Scientist: The target is a type II toxin-antitoxin system HicA family toxin from Cyanobacteriota: MSKRDKLLELLKNSPNNGKFSDICKLLELEGFSLDRITGSHHIFKRNDLILVIPVHNKKVKSVYIRRVLEIIGEK

The starting antibody Fv, numbered sequentially along each chain, is: VH: EVQLVESGAEVKKPGSSVKVSCKASGYTLADYAMHWVRQAPGQGLEWMGGIDLKYDRIYYAQKFQGRVTITADESTSTAYMELSSLRSEDTAVYYCAREMKNIPFVIDVWGQGTTVTVSS VL: QSALTQPASVSGSLGQSVTISCTGTSSYILIANPPSWYQQHPGKAPNLMIYEDKRASGVSNRFSGSKSGNTASLTISGLQAEDEADYYCSSIESVDTWVFGGGTKLTVL

Predicted structure:
Amino acid sequence: MSKRDKLLELLKNSPNNGKFSDICKLLELEGFSLDRITGSHHIFKRNDLILVIPVHNKKVKSVYIRRVLEIIGEK
Amino acid sequence: EVQLVESGAEVKKPGSSVKVSCKASGYTLADYAMHWVRQAPGQGLEWMGGIDLKYDRIYYAQKFQGRVTITADESTSTAYMELSSLRSEDTAVYYCAREMKNIPFVIDVWGQGTTVTVSS
Amino acid sequence: QSALTQPASVSGSLGQSVTISCTGTSSYILIANPPSWYQQHPGKAPNLMIYEDKRASGVSNRFSGSKSGNTASLTISGLQAEDEADYYCSSIESVDTWVFGGGTKLTVL
């Protein structure tokens, strides 16, 4: 399994405890880059999308993890 | 007190340009992105573009690409929107709009609006 | 056309509740970027009402926002005459574009 596939399985199986470091690695592999941070909001950009990820104590709430998985799975 | 005060109403001929100003007070202009939104009579809100001085970025809606120029002058705390090659369809109220700090893509302060009328 | 679709009008009686919908024309626009909601009275600039899952400062708790998939909803309970206005949803479209829905005129009967 690729690094991408392992990260996907990790995040799908534990959506309530997603680490921001794992989300960040997955987004990087998917062609996103961190554009800016404003407060807790981490703004990622790919040419066709802007994706805003709130981060608290190095964790990402499950709703935002599911949002990332849905965006990536739709392409 | 945070305020956005726009320039006065304009009457323009087709083919000319208009430049609307938006003076910010009560905060530092460069700390917040500024957007421009217009509203034709009886119509909805239409985003035109914006400027984010902190990250040196200017955004233009595809519809206005090539006709709109958005700038800002930190020394006078004033943002500008210039629309060229005016047509009657550009008759609208033009709002400047401040993006919220720390919560992106949300407008928390609006100017009073500038009426631009394009007629011969 | 806008990338966000709203009904042109909704109506409700004093004291009742209404819901205004906002649906992305792309299958993922509101999934990626939940909308903000603005109220506009005739002749006035818009005012922020809802952003993400929060009410803007000074906004009555009669206003609430929700989202399911690519559809967001603004719910106004205990309708009052002053709620009669136009309501706009707004979000980020792909390729760095900010978009407003077409607006919904709320009539209070």

Colleague: All structures and outcomes here come from computation rather than measurement.

Scientist: What happens to affinity when heavy-chain Tyr55Phe is introduced?

Colleague: Predicted affinity rises, making this the running best. Without its hydroxyl, this CDR-H2 residue loses a hydrogen bond to the target's Ile37 backbone but still rests against Arg36. Light-chain Asp96 gains a salt bridge to that arginine, which may explain the improvement, although heavy-chain Phe105 leaves target Ile43.

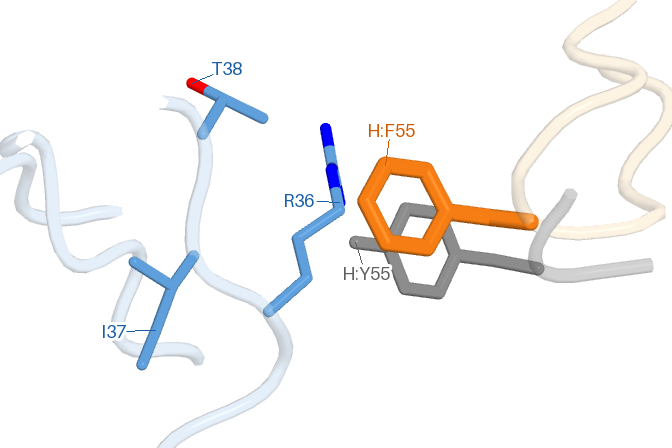
Heavy-chain Tyr55Phe, with the old side chain gray, the new one orange, and target Arg36, Ile37 and Thr38 blue. These views use one predicted model apiece and draw its polar contacts as dashes; a bond that most other predictions lack is treated as absent in the text.

Scientist: How does heavy-chain Arg57Asp affect recognition of the target?

Colleague: Predicted recognition suffers badly, so Arg57 stays. This CDR-H2 arginine forms a salt bridge with target Asp35, despite lying near target Arg36 and Lys45. The variant cannot be placed reliably, but reversing the charge probably turns that attraction into repulsion.

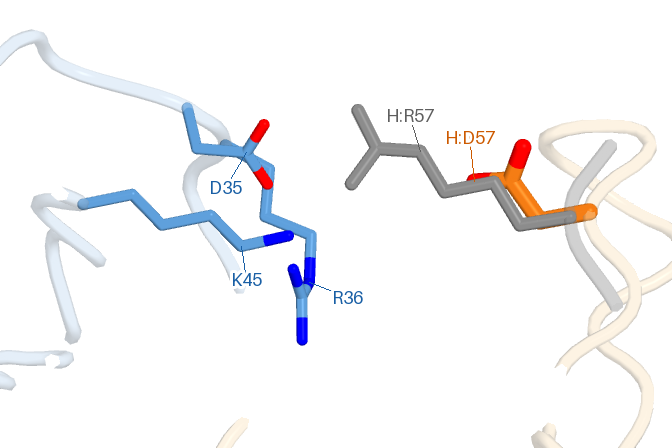
Heavy-chain Arg57Asp, overlaid on the earlier pose beside target Asp35, Arg36 and Lys45.

Scientist: With light-chain Ile31Lys, would the complex be more or less stable?

Colleague: About equally stable, as modelled, and Ile31 is kept. In CDR-L1, isoleucine touches target Glu70 and Ile71, and its backbone hydrogen-bonds to target Arg67. Lysine retains only the Glu70 contact, without forming a salt bridge, which suggests the other contacts contribute little.

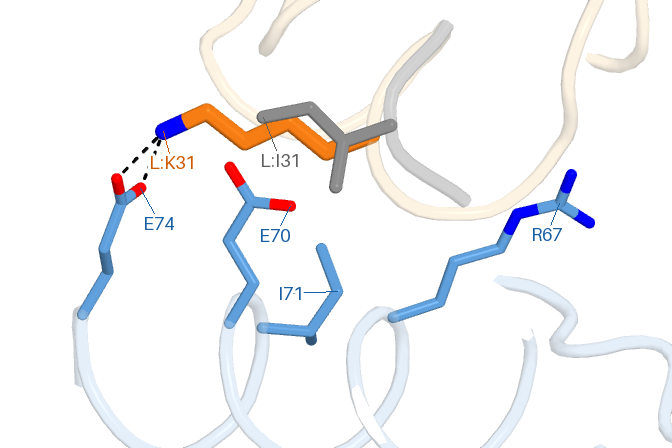
Light-chain Ile31Lys near target Arg67, Glu70, Ile71 and Glu74.

Scientist: True or false: the heavy-chain Phe55Leu variant and the running best bind about equally.

Colleague: True, in the prediction, so Phe55 remains. Leucine lies against target Arg36 as phenylalanine does, so an aromatic ring seems unnecessary. Elsewhere, heavy-chain Phe105 regains target Ile43, while light-chain Tyr28 loses target Leu49.

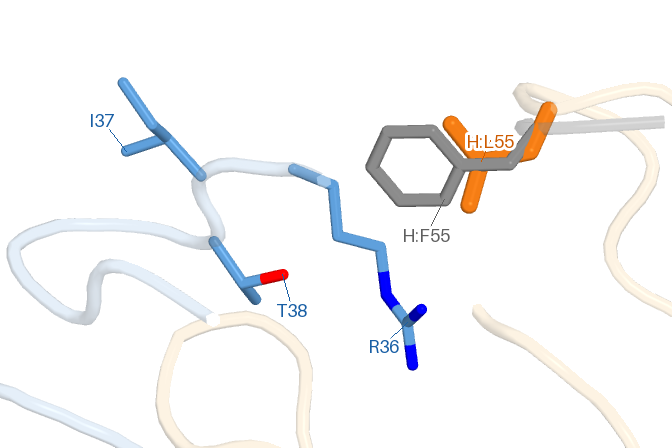
Heavy-chain Phe55Leu beside target Arg36, Ile37 and Thr38.

Scientist: What does heavy-chain Pro104Tyr do to affinity?

Colleague: Computed affinity falls sharply, and Pro104 stays. This CDR-H3 proline nestles against His41, Ile43 and Val52 on the target's strands. No dependable arrangement emerges for tyrosine. It may be too bulky for that spot, or the loop may need proline's rigidity.

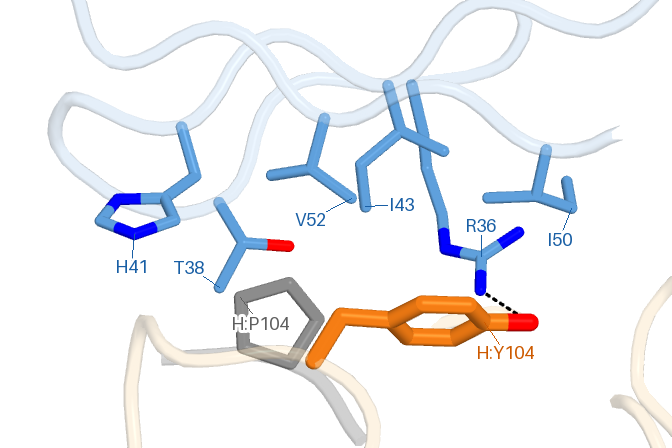
Heavy-chain Pro104Tyr among target residues including His41, Ile43 and Val52.

Scientist: Can you explain the effect of light-chain Asp96Phe on recognition?

Colleague: Recognition is predicted to suffer, so we keep Asp96. Both side chains reach target Ile50 from CDR-L3, but only aspartate forms salt bridges with target Arg36 and Lys45. Their loss apparently outweighs new contacts between heavy-chain Phe105 and target Ile43, and between light-chain Ser94 and target Asp48.

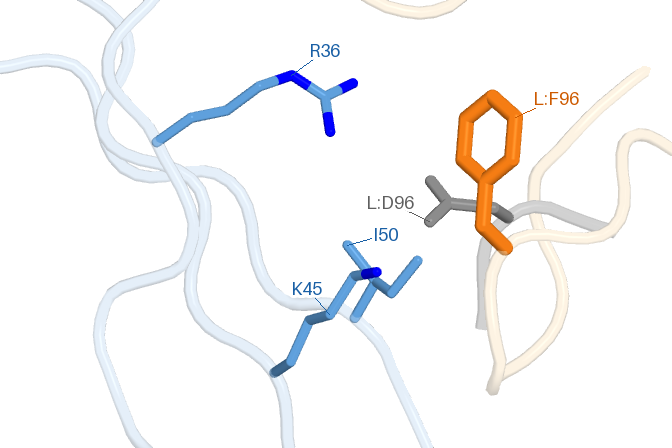
Light-chain Asp96Phe with target Arg36, Lys45 and Ile50.

Scientist: Would light-chain Glu52Ser make the complex more or less stable?

Colleague: Far less stable, by prediction, and the running best stands. This CDR-L2 glutamate hydrogen-bonds to target His41. Serine is probably too short to reach, though the variant's placement is too uncertain to confirm that.

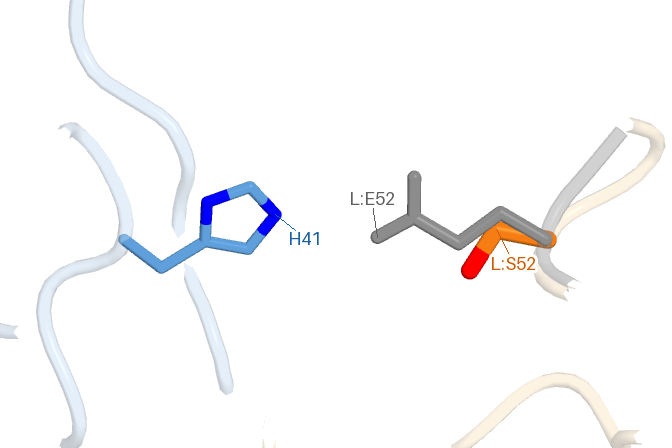
Light-chain Glu52Ser, overlaid on the earlier pose beside target His41.

Scientist: Suppose I claim that light-chain Ile92Pro leaves binding about the same. True or false?

Colleague: False; the variant is predicted to bind better and becomes the running best. Isoleucine only grazes target Ile50, whereas proline settles against it. Heavy-chain Phe105 and light-chain Glu52 gain packing against target Ile43 and His41 respectively, and light-chain Asn33 adds a hydrogen bond to the target's Val52 backbone. Proline may shape CDR-L3 so that the binder sits better on the strands, even though light-chain Ile31 and Ala32 let go of target Arg67 and Leu49.

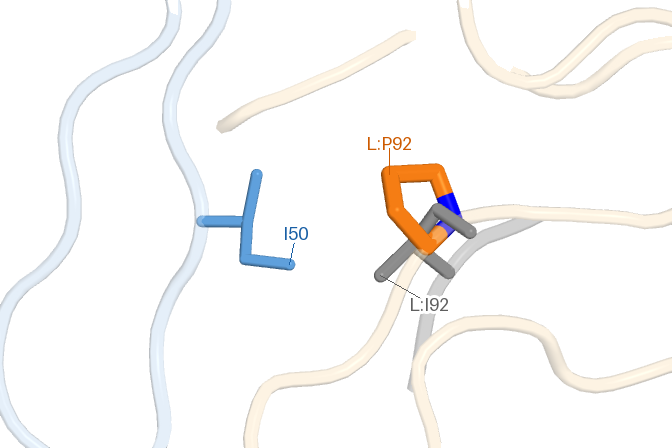
Light-chain Ile92Pro next to target Ile50.

Scientist: What happens to affinity with light-chain Glu52Asn?

Colleague: Modelled affinity falls, so Glu52 stays. Glutamate both presses against target His41 and hydrogen-bonds to it, while asparagine hardly reaches it. The shorter length, the missing charge or both could be responsible.

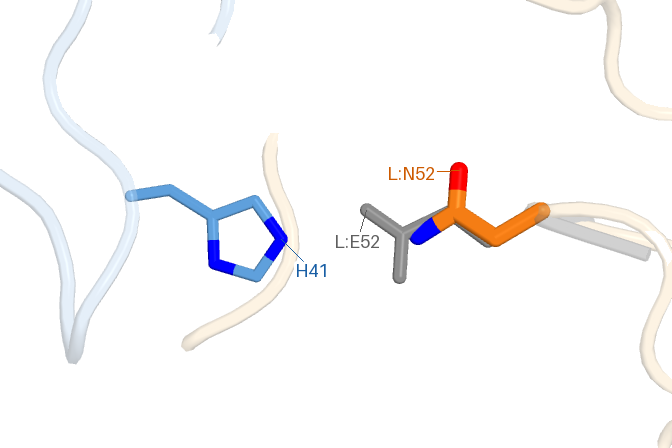
Light-chain Glu52Asn beside target His41.

Scientist: How does light-chain Glu52Ser affect recognition now that light-chain Pro92 is present?

Colleague: Predicted recognition suffers, and glutamate is again retained. Serine makes no lasting contact with the target, giving up the hydrogen bond and packing at His41. Light-chain Ala32 picks up target Leu49, apparently too little to compensate. Being polar does not seem to be enough at this position.

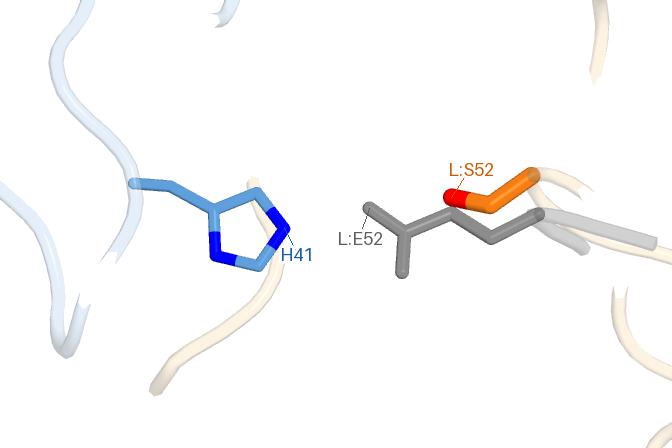
Light-chain Glu52Ser with target His41.

Scientist: If light-chain Ile31Leu goes in, is the complex more or less stable?

Colleague: Its computed stability is about the same, so Ile31 remains. Either isomer lies against Glu70 and Ile71 on the target's helix, suggesting that branching matters little here. A new contact between light-chain Ala32 and target Leu51 brings no evident benefit.

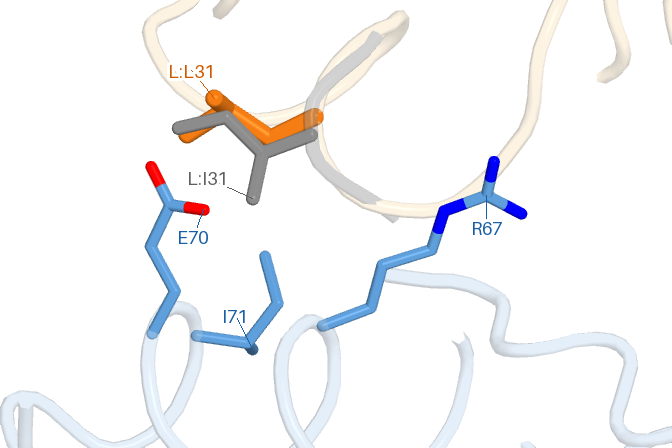
Light-chain Ile31Leu near target Arg67, Glu70 and Ile71.

Scientist: True or false: a variant combining heavy-chain Lys54Arg/Asn102Thr with light-chain Glu93His binds about as well as the running best.

Colleague: False; predicted binding improves, and all three mutations carry forward. In CDR-H3, Thr102 keeps asparagine's contact with target Gly39 and its backbone hydrogen bond to target His41. Its backbone also bonds to target Thr38, as that of heavy-chain Lys101 stops doing so. Heavy-chain Phe55 gains contact with the same threonine, while heavy-chain Pro104 loses it.

Heavy-chain position 54 only brushes target Thr38 before and after, and light-chain position 93 stays marginal near target Ile50. The rearrangement around Thr38 may help, but no mutation can be credited separately.

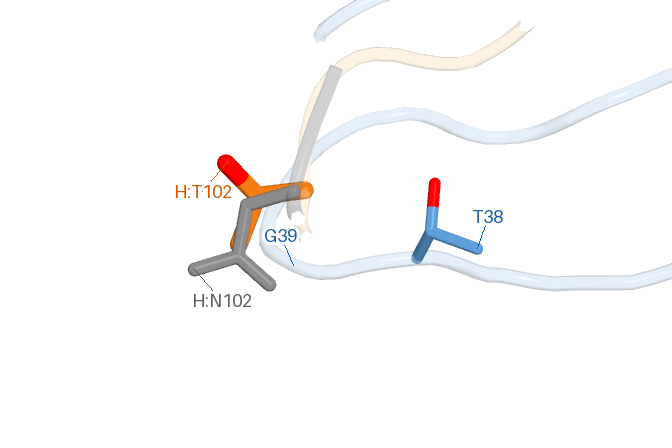
Heavy-chain Asn102Thr beside target Thr38 and Gly39.

Scientist: What becomes of affinity with light-chain Tyr28Asp?

Colleague: Predicted affinity holds steady, and Tyr28 is kept. This CDR-L1 tyrosine touches target Leu49 and Ile71, while aspartate touches only Ile71. The large ring therefore seems dispensable.

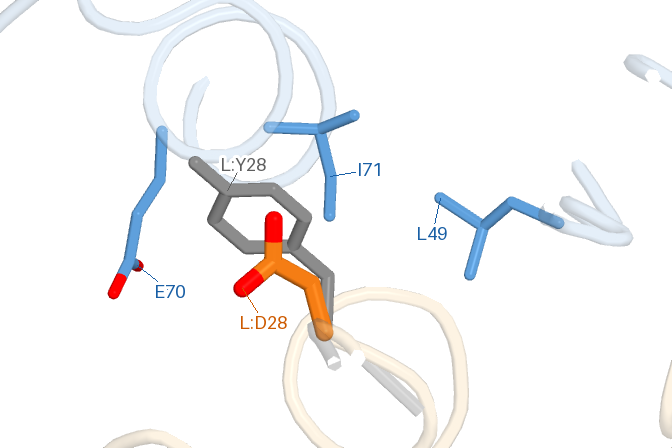
Light-chain Tyr28Asp near target Leu49, Glu70 and Ile71.

Scientist: I wonder how heavy-chain Phe55Arg/Thr102Asp together with light-chain Pro92Ile affects recognition.

Colleague: Modelled recognition suffers greatly, so none is adopted. Heavy-chain Arg55 hydrogen-bonds to target Thr38 and the Ile37 backbone, but it puts a positive charge against target Arg36, where phenylalanine is neutral. Heavy-chain Asp102 keeps the contacts with target Gly39 and His41 but lacks the backbone bond to Thr38. Light-chain Ile92 still meets target Ile50, though it undoes an earlier favorable mutation. Any of these could contribute to the decline.

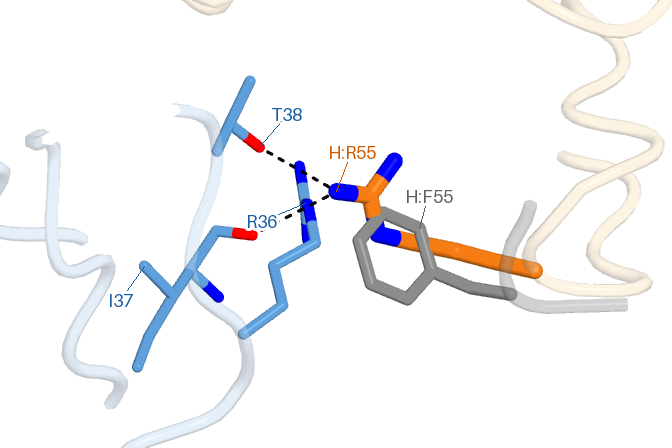
Heavy-chain Phe55Arg with target Arg36, Ile37 and Thr38.

Scientist: Would the complex be more or less stable with heavy-chain Phe55Val?

Colleague: It is expected to be less stable, so Phe55 stays. Phenylalanine covers target Arg36 and Thr38, whereas valine holds no consistent contact, and heavy-chain Thr102 also loses its backbone bond to Thr38. Since leucine is tolerated in an earlier variant, valine probably lacks the reach.

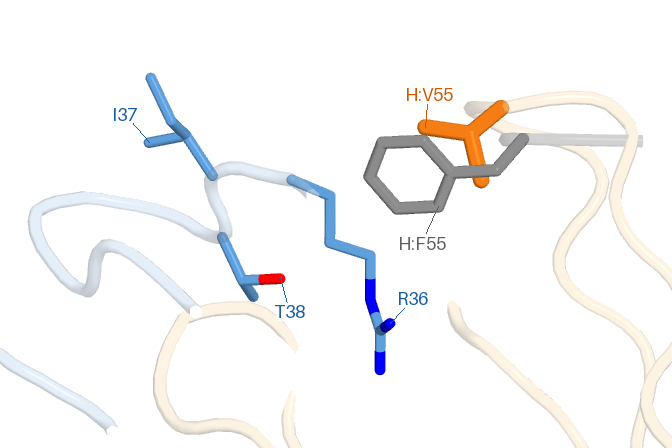
Heavy-chain Phe55Val beside target Arg36, Ile37 and Thr38.

Scientist: Which design is best overall?

Colleague: The one carrying heavy-chain Lys54Arg/Tyr55Phe/Asn102Thr and light-chain Ile92Pro/Glu93His. It is predicted to bind far better than the start, with moderate confidence in the modelled interface. Its sequence is: VH: EVQLVESGAEVKKPGSSVKVSCKASGYTLADYAMHWVRQAPGQGLEWMGGIDLRFDRIYYAQKFQGRVTITADESTSTAYMELSSLRSEDTAVYYCAREMKTIPFVIDVWGQGTTVTVSS VL: QSALTQPASVSGSLGQSVTISCTGTSSYILIANPPSWYQQHPGKAPNLMIYEDKRASGVSNRFSGSKSGNTASLTISGLQAEDEADYYCSSPHSVDTWVFGGGTKLTVL

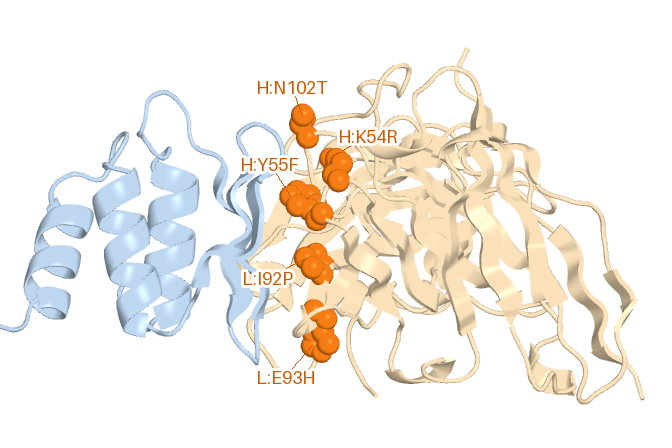
The whole final complex, with the target pale blue, the binder pale orange, and side chains that differ from the start as orange spheres.

Scientist: What does this target want from a binder?

Colleague: The predictions favor close hydrophobic packing on its strands, supported by specific polar partners. Heavy-chain Pro104 and Phe105 together cover target His41, Ile43, Ile50 and Val52, and proline is preferred to isoleucine at light-chain position 92, against target Ile50. Around them, heavy-chain Arg57 pairs with target Asp35, light-chain Asp96 with target Lys45, and light-chain Glu52 with target His41.

Heavy-chain position 55 does best with a nonpolar side chain long enough to reach target Arg36, such as phenylalanine or leucine. Heavy-chain Thr102 offers backbone hydrogen bonds, though its benefit is seen only in combination. Light-chain positions 28 and 31, by the target's helix, tolerate the substitutions tried.

The predictions argue against reversing the charge at heavy-chain 57, putting tyrosine's bulk at heavy-chain 104, shrinking heavy-chain 55 to valine, or giving up the acidic side chains at light-chain 52 and 96.